Designing a Minibinder Against Bacterial Alanine Dehydrogenase

The site considered here, on a segment of bacterial alanine dehydrogenase, poses a mixed chemical problem. A beta strand offers backbone groups that need hydrogen-bond partners, nonpolar side chains spread from it to a neighbouring helix and loops, and several charged residues lie alongside. A binder has to cover this surface while compensating for the water it displaces from polar groups.

The target sequence is: MKIGVPKEIKDKENRVALTPAGARALVEAGHEVLVQGGAGLGSGFLDTEYLAAGARSVGVEEAWDAELVLKVKNPSNRNMAI

The starting binder, 69 residues long, is: RKLFEGNPKAKNQVRSIMLIPAKAMRGVPLEIFVKTPEGVFRFDSPVEVAESVLPGKEFKRFMKEVEND

Here is the predicted structure of the unmutated complex.
């Protein structure tokens, strides 16, 4: 199954939904892991670490076009009155 | 509502996929989008996805495996 991990675009969101270790586990289980380039940098994970895990480094469109998309839920304050 | 009803391959795949973030990303607020032929479904956690696809016995077994890490 294709699994996408987009880069979090929210300012100050440095977390990523899947680590290189997690990506390795999914690749070893026979899944295609598509990590948007730069998605792990805020957490200190280089794109090369995801590649070494067997993931692909992709653009934003391909990361979102996956069958399953894992992202960080944005906890930022929102004006819900609107 | 049951995701992948009558599709045991997809059910088993989703079960195995959700174990990884459920174990590794505990305490991180995740958002999961599942794209199916019937539509796109949004979930607030890997556990919620697993509950949606697994019968009660299998879901309890899934939760025990998540908690054993």
């Amino acid at each position: 199954m294709k699994i996408g991990v987009p880069k979090e675009i929210k300012d100050k969101e440095n977390r990523v939904a899947l680590t290189p270790a997690g990506a390795r586990a999914l690749v070893e289980a026979g899944h295609e892991v598509l990590v948007q380039g730069g998605a792990g940098l805020g957490s200190g994970f280089l794109d090369t670490e995801y590649l070494a895990a067997g993931a692909r480094s992709v653009g934003v469109e391909e990361a979102w076009d996956a069958e399953l998309v894992l992202k960080v839920k944005n906890p930022s304050n929102r004006n819900m009155a609107i | 509502r049951k995701l992948f009803e009558g599709n045991p391959k997809a059910k088993n795949q989703v079960r195995s996929i959700m174990l990884i973030p459920a174990k590794a990303m505990r305490g991180v607020p995740l958002e999961i989008f599942v794209k199916t032929p019937e539509g796109v479904f949004r979930f607030d956690s890997p556990v919620e996805v697993a509950e949606s696809v697994l019968p009660g016995k299998e879901f309890k077994r899934f939760m025990k495996e998540v908690e054993n890490d």

All structures and outcomes here are computed predictions, and none has been tested by experiment.

In the starting model, the binder's first helix lies across the nonpolar surface, while its first strand pairs with the target's strand. Each round alters the best design so far. Changes are always in the binder, and target residues are always identified as such.

1. We begin with Glu31→Lys + Phe33→Tyr, both in the pairing strand. Glu31 makes a backbone hydrogen bond and a salt bridge with target Lys71 and touches target Lys73. Phe33 lies against target Trp64, Val69 and Lys71, and pairs with the valine's backbone. This form is predicted to perform far worse than the starting design, and it has no reliable placement on the target. Charge repulsion among the lysines is a plausible cause, although this round cannot separate the two changes.

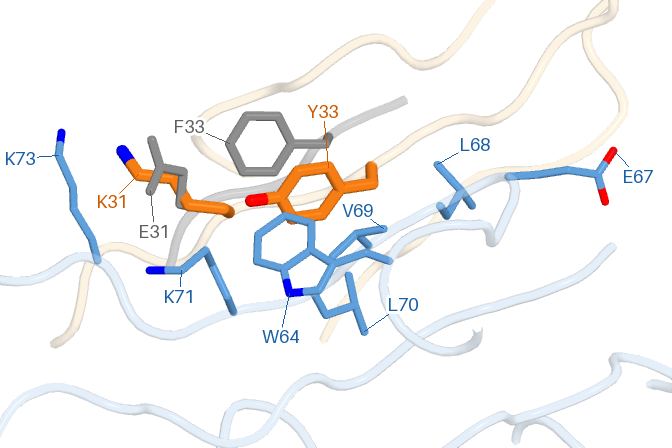
Glu31→Lys + Phe33→Tyr overlaid on the earlier pose, with old side chains gray, new ones orange, and target residues, including Trp64, Val69, Lys71 and Lys73, blue. Each close-up shows one of several predicted models, with close polar atoms joined by dashes; the discussion ignores those that don't recur across predictions.

2. Phe33→Ile puts a branched aliphatic group in place of the ring that touches target Trp64, Val69 and Lys71. The computed verdict is an impaired binder. Ile33 keeps the backbone hydrogen bond, but of those side-chain partners it retains only the tryptophan. It probably lacks the reach of a flat ring, and a new hydrogen bond from binder Ser16 to target His31 does not make up the difference.

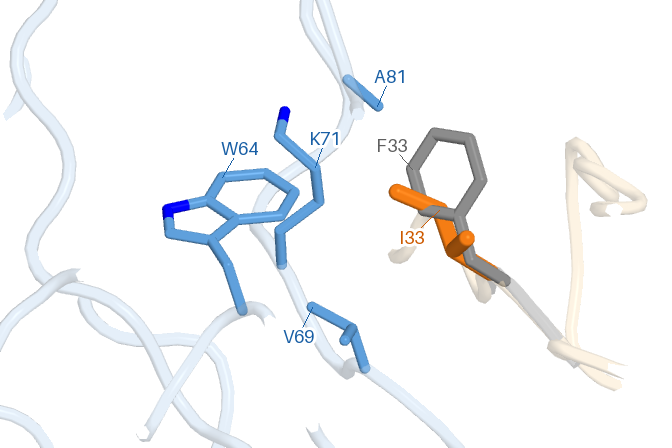
Phe33→Ile beside target Trp64, Val69, Lys71 and Ala81.

3. Ile17→Gln changes a residue of the first helix that sits among target Met1, Ile3, Leu26, His31 and Leu68. The model expects binding to fall steeply, and it finds no convincing bound arrangement. The likely reason is the cost of burying an amide in a largely nonpolar pocket, where its hydrogen bonds to water are hard to replace.

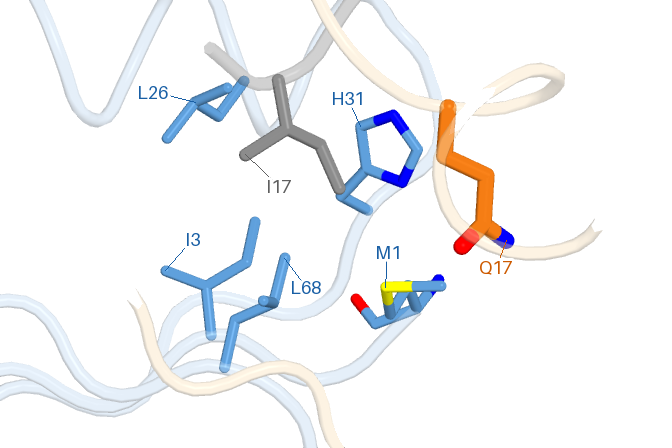
Ile17→Gln overlaid on the earlier pose, with target Met1, Ile3, Leu26, His31 and Leu68.

4. Phe33→Met offers a long, flexible side chain where the ring meets target Trp64, Val69 and Lys71. The prediction is a regression from the best design so far. Met33 keeps the backbone bond and reaches target Trp64 and Ala81, but loses the packing against target Val69 and Lys71. Isoleucine loses the same partners, which suggests that shape matters here as well as hydrophobicity.

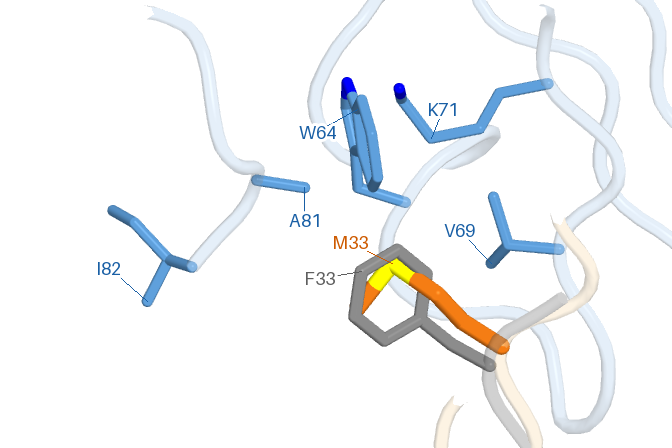
Phe33→Met with target Trp64, Val69, Lys71, Ala81 and Ile82.

5. Met18→Phe + Leu30→Phe introduces two rings. Met18, in the first helix, only grazes target Leu68 and Leu70, while Leu30, in the pairing strand, rests on target Ala17 and Val72. This form is predicted to perform far worse than the best design so far, and its position on the target is uncertain. Either ring might crowd the interface.

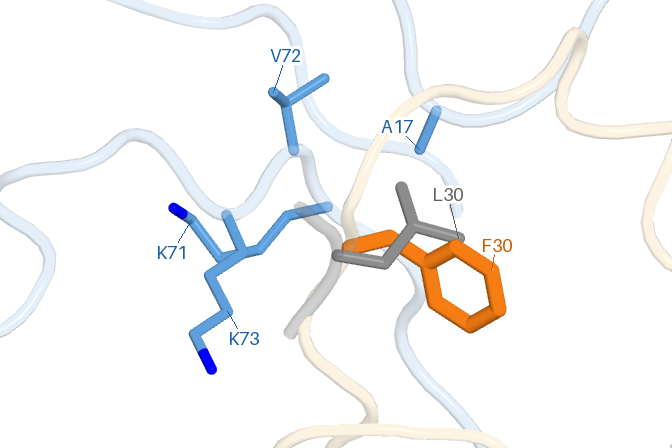
Leu30→Phe with target Ala17, Lys71, Val72 and Lys73.

6. Leu30→Ala shortens the side chain resting on target Ala17 and Val72 to a methyl group. The modelled verdict is a severely impaired binder, with no dependable complex to inspect. Because this change stands alone, we can infer that leucine's nonpolar bulk helps seat this end of the strand.

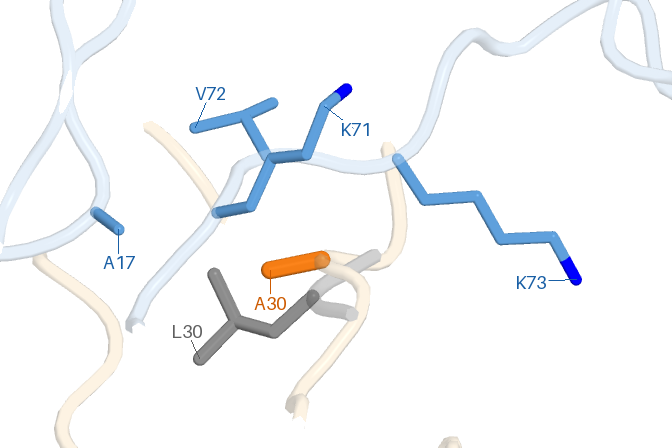
Leu30→Ala with target Ala17, Lys71, Val72 and Lys73.

7. Glu31→Pro replaces the residue joined to target Lys71 through both backbone and side chain. The model expects binding to fall sharply. Pro31 merely brushes target Val72, and the binder shifts so that its Phe33 now pairs with target Lys71, while its Val14 and Ile17 leave target Met1. Proline has no backbone NH to donate, which probably upsets the original strand alignment.

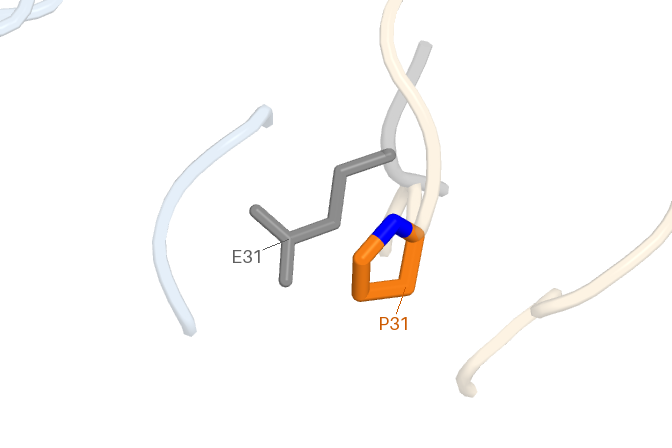
Glu31→Pro, with the earlier binder superimposed on the new pose and no target residue near enough to draw.

8. Arg61→Gln removes a positive charge from the third helix, at a position with no lasting target contact. The prediction is an improvement on the best design so far, and the change is carried forward. Gln61 makes no lasting contact either, so the interface does not explain the gain.

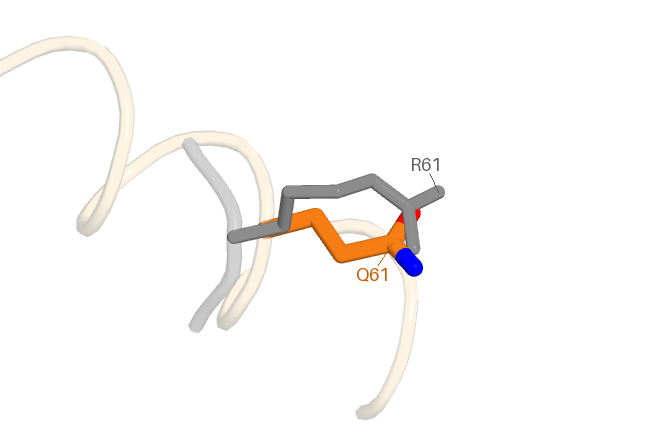
Arg61→Gln, with no target residue near enough to draw.

9. Pro21→Leu + Ala24→Tyr alters two residues late in the first helix, neither of which consistently touches the target. This form is predicted to perform better than the best design so far, and both changes are kept. Leu21 now meets target Leu70, and Tyr24 lies over target Ala21, Gly22 and Ala25, small residues that leave room for a ring. Binder Met25 moves from target Ala17 to target Leu18 and Thr19, and binder Glu31 loses its salt bridge. Added nonpolar burial probably helps, and removing proline may steady the helix, but neither change can be credited alone.

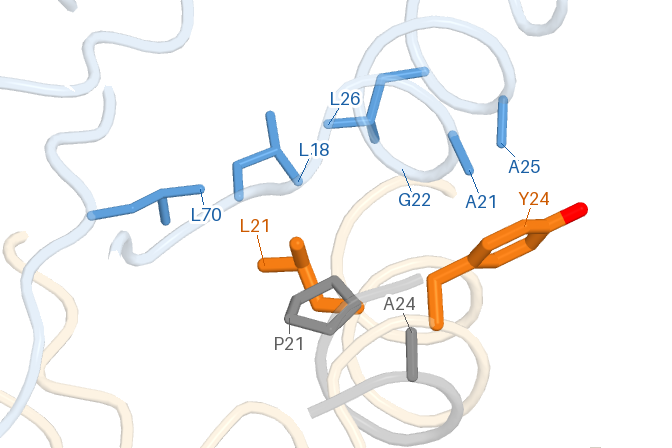
Pro21→Leu + Ala24→Tyr with target residues including Ala21, Gly22, Ala25 and Leu70.

10. Asp69→Gln neutralizes the side chain of the binder's last residue, which has no regular partner on the target. The computed verdict is an improved binder, so this change is also kept. Gln69 finds no partner either. Binder Met25 regains its contact with target Ala17, but the contacts show no clear link between that and the change.

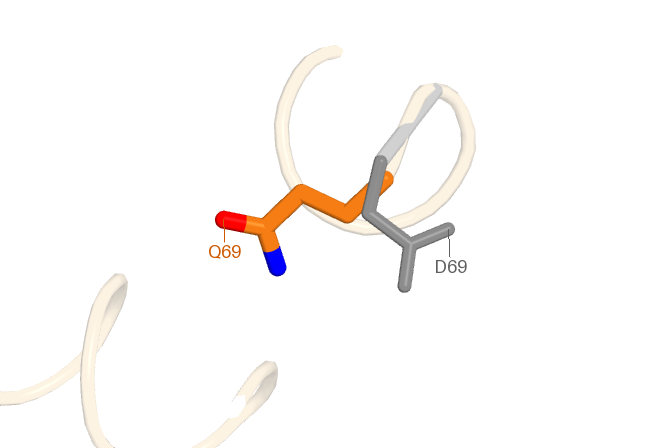
Asp69→Gln, with no target residue within drawing distance.

11. Met25→His + Ile32→Phe changes a loop residue lying along target Ala17, Leu18 and Thr19 and a strand residue touching target Leu70. The model expects a large fall in binding. His25 hydrogen-bonds to the backbone of target Ala17 but packs only against target Leu18. Phe32 reaches target Leu68 and Leu70, while binder Glu31, Phe33 and Val34 each lose packing. The ring may wedge the strands apart, or histidine may suit the loop poorly.

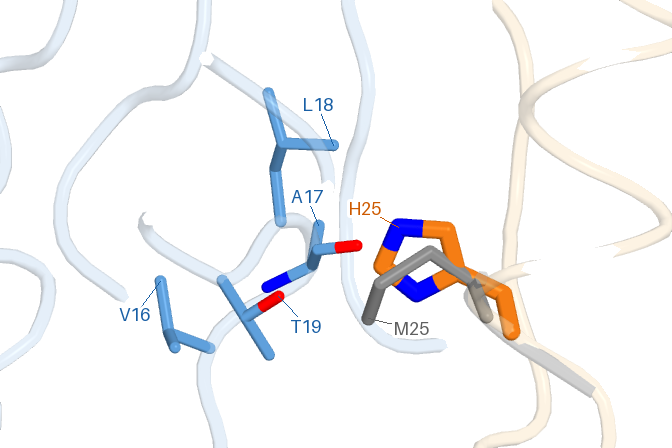
Met25→His with target Val16, Ala17, Leu18 and Thr19.

12. Ser16→Ala removes a hydroxyl in the first helix that, in the current design, hydrogen-bonds to target His31. The prediction is essentially no change from the best design so far, and serine stays. Ala16 has no persistent target contact. The bond probably contributes little, as is common when water can serve either partner equally well.

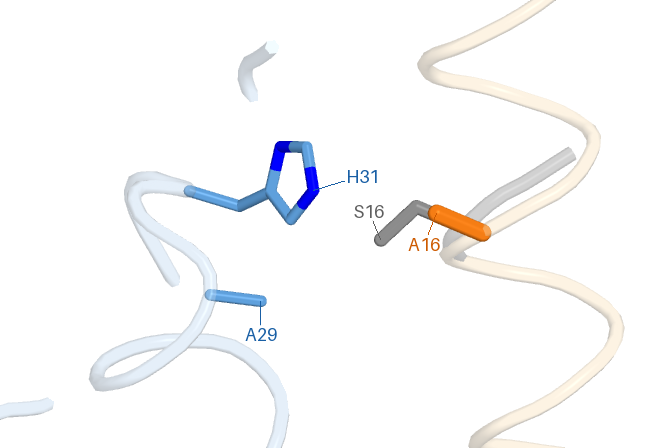
Ser16→Ala with target Ala29 and His31.

13. Leu30→Glu + Val34→Pro changes two strand residues, which touch target Ala17 and Leu68 respectively. This form is predicted to perform far worse than the best design so far, and the model cannot place it with confidence. Glutamate brings charge to a nonpolar contact and proline restricts the strand's backbone, so either could be responsible.

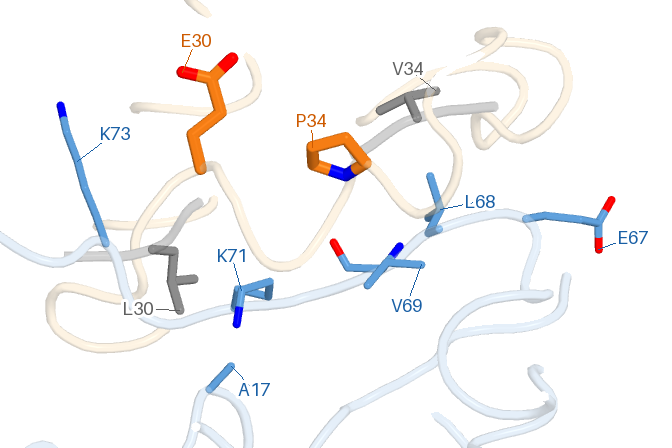
Leu30→Glu + Val34→Pro overlaid on the earlier pose, with target residues including Ala17, Glu67, Leu68 and Val69.

14. Val34→Ala trims the side chain that leans on target Leu68. The modelled verdict is a roughly equivalent binder, and valine stays. Ala34 only skims target Glu67 and Leu68. Binder Phe33 loses its packing against target Val69, and binder Lys35 its hydrogen bond to target Ala66. The valine side chain thus seems far less important than that of Leu30.

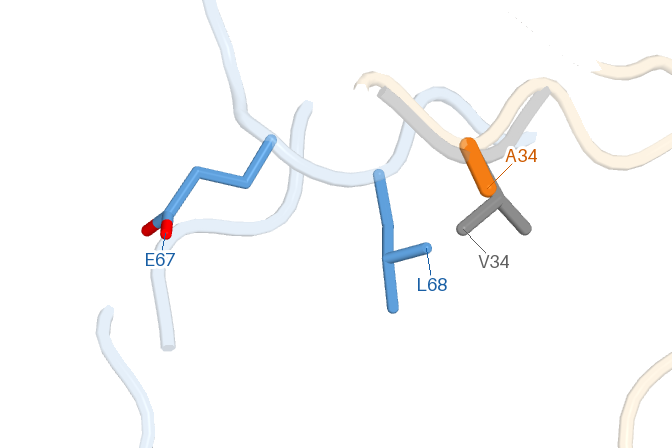
Val34→Ala with target Glu67 and Leu68.

15. Leu21→Tyr enlarges the helix residue that meets target Leu70. The model expects binding to fall. Tyr21 keeps that contact, adds target Ala17 and Leu18, and hydrogen-bonds to the alanine's backbone. However, binder Met25, Leu30 and Glu31 lose packing against target Thr19, Ala17 and Lys71 respectively. The ring apparently gains its contacts by displacing useful neighbours.

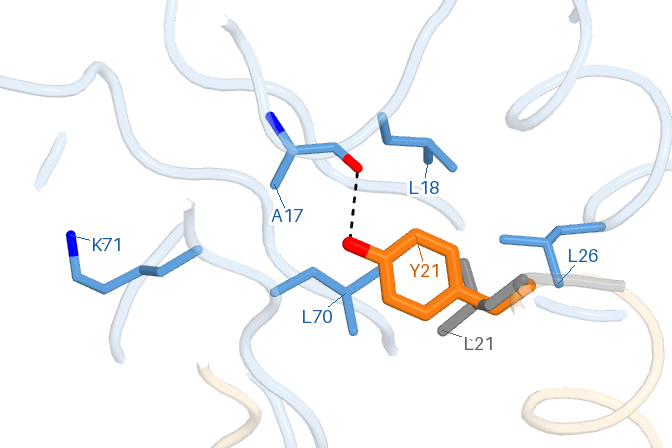
Leu21→Tyr with target Ala17, Leu18, Leu26, Leu70 and Lys71.

16. Leu30→Gln + Phe33→Leu replaces the leucine on target Ala17 and the ring on target Trp64, Val69 and Lys71. The prediction is a regression from the best design so far. Gln30 trades packing for a hydrogen bond to the backbone of target Ala17, and Leu33 keeps only its packing and backbone bond with target Val69. Reduced nonpolar contact at either position could account for the result.

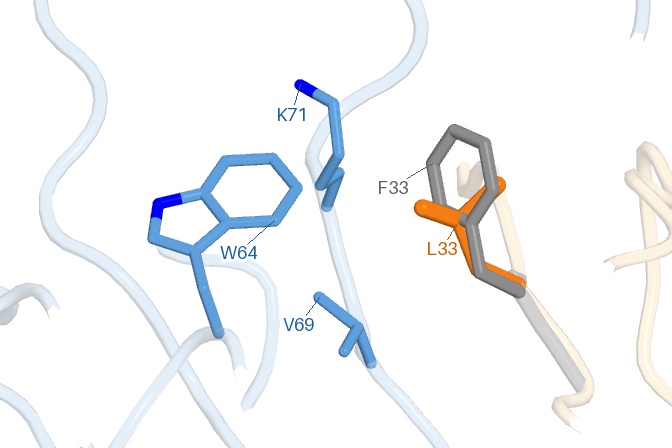
Phe33→Leu with target Trp64, Val69 and Lys71.

17. Phe33→Tyr, now on its own, adds a hydroxyl to the ring spanning target Trp64, Val69 and Lys71. This form is predicted to perform on a par with the best design so far, and phenylalanine stays. Tyr33 preserves all those contacts and the backbone bond, so the ring seems to be what counts. This also points to Glu31→Lys as the likelier cause of the loss in round 1, although the surrounding design has changed since then.

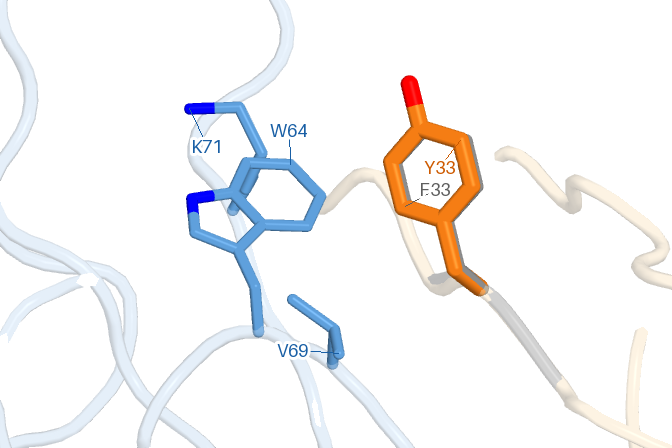
Phe33→Tyr with target Trp64, Val69 and Lys71.

18. Leu21→Asp + Lys35→Tyr changes both helix and strand. Leu21 touches target Leu70, while Lys35 pairs with and lies against target Glu67 and hydrogen-bonds to the backbone of target Trp64 and Ala66. The computed verdict is a severely impaired binder. Asp21 hardly reaches target Leu70. Tyr35 keeps the pairing and touches target Glu67 and Val69, but loses the other hydrogen bonds. A carboxylate beside a nonpolar surface and the loss of lysine's bonds may both contribute.

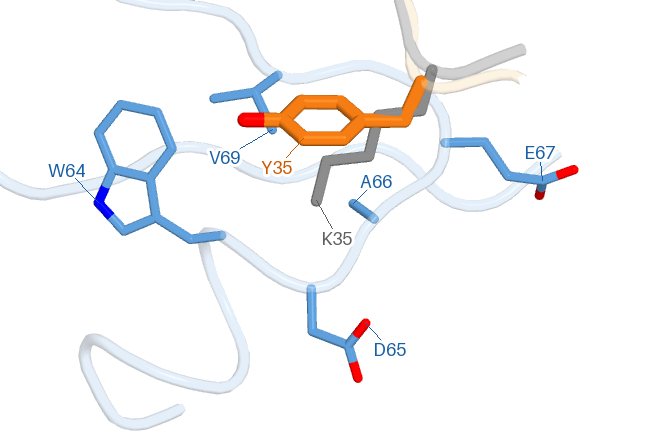
Lys35→Tyr with target Trp64, Asp65, Ala66, Glu67 and Val69.

The best design overall is the one reached in round 10, carrying Pro21→Leu + Ala24→Tyr + Arg61→Gln + Asp69→Gln. It is predicted to be a far better binder than the starting design, and its interface is modelled with confidence.

Its sequence is: RKLFEGNPKAKNQVRSIMLILAKYMRGVPLEIFVKTPEGVFRFDSPVEVAESVLPGKEFKQFMKEVENQ

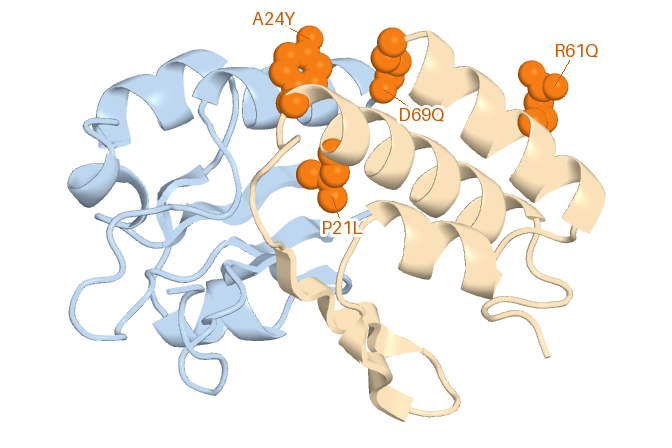
The whole final complex, with the target pale blue, the binder pale orange, and side chains that differ from the start as orange spheres.

What does this target want from a binder? The predictions favor a strand whose positions 31, 33 and 35 pair with the backbone of target Lys71, Val69 and Glu67. They favor leucine at position 30 and an aromatic ring, phenylalanine or tyrosine, at 33. Glu31 and Lys35 are worth retaining, though the evidence for their side chains comes from paired changes, and the salt bridge from Glu31 appears dispensable.

On the helix, the predictions favor a nonpolar residue such as isoleucine at position 17, and leucine at 21 together with tyrosine at 24. Met25 and Ile32 complete the nonpolar face, although neither is tested alone. Positions 16 and 34 each tolerate alanine, and glutamine is favored at 61 and 69 for reasons the contacts do not reveal.

The predictions argue against proline in the pairing strand, a polar residue at 17, a very small one at 30, aliphatic replacements at 33 and tyrosine at 21. Less certainly, they disfavor positive charge at 31 and negative charge at 21 or 30. A new contact seems worthwhile only when the important packing around it survives.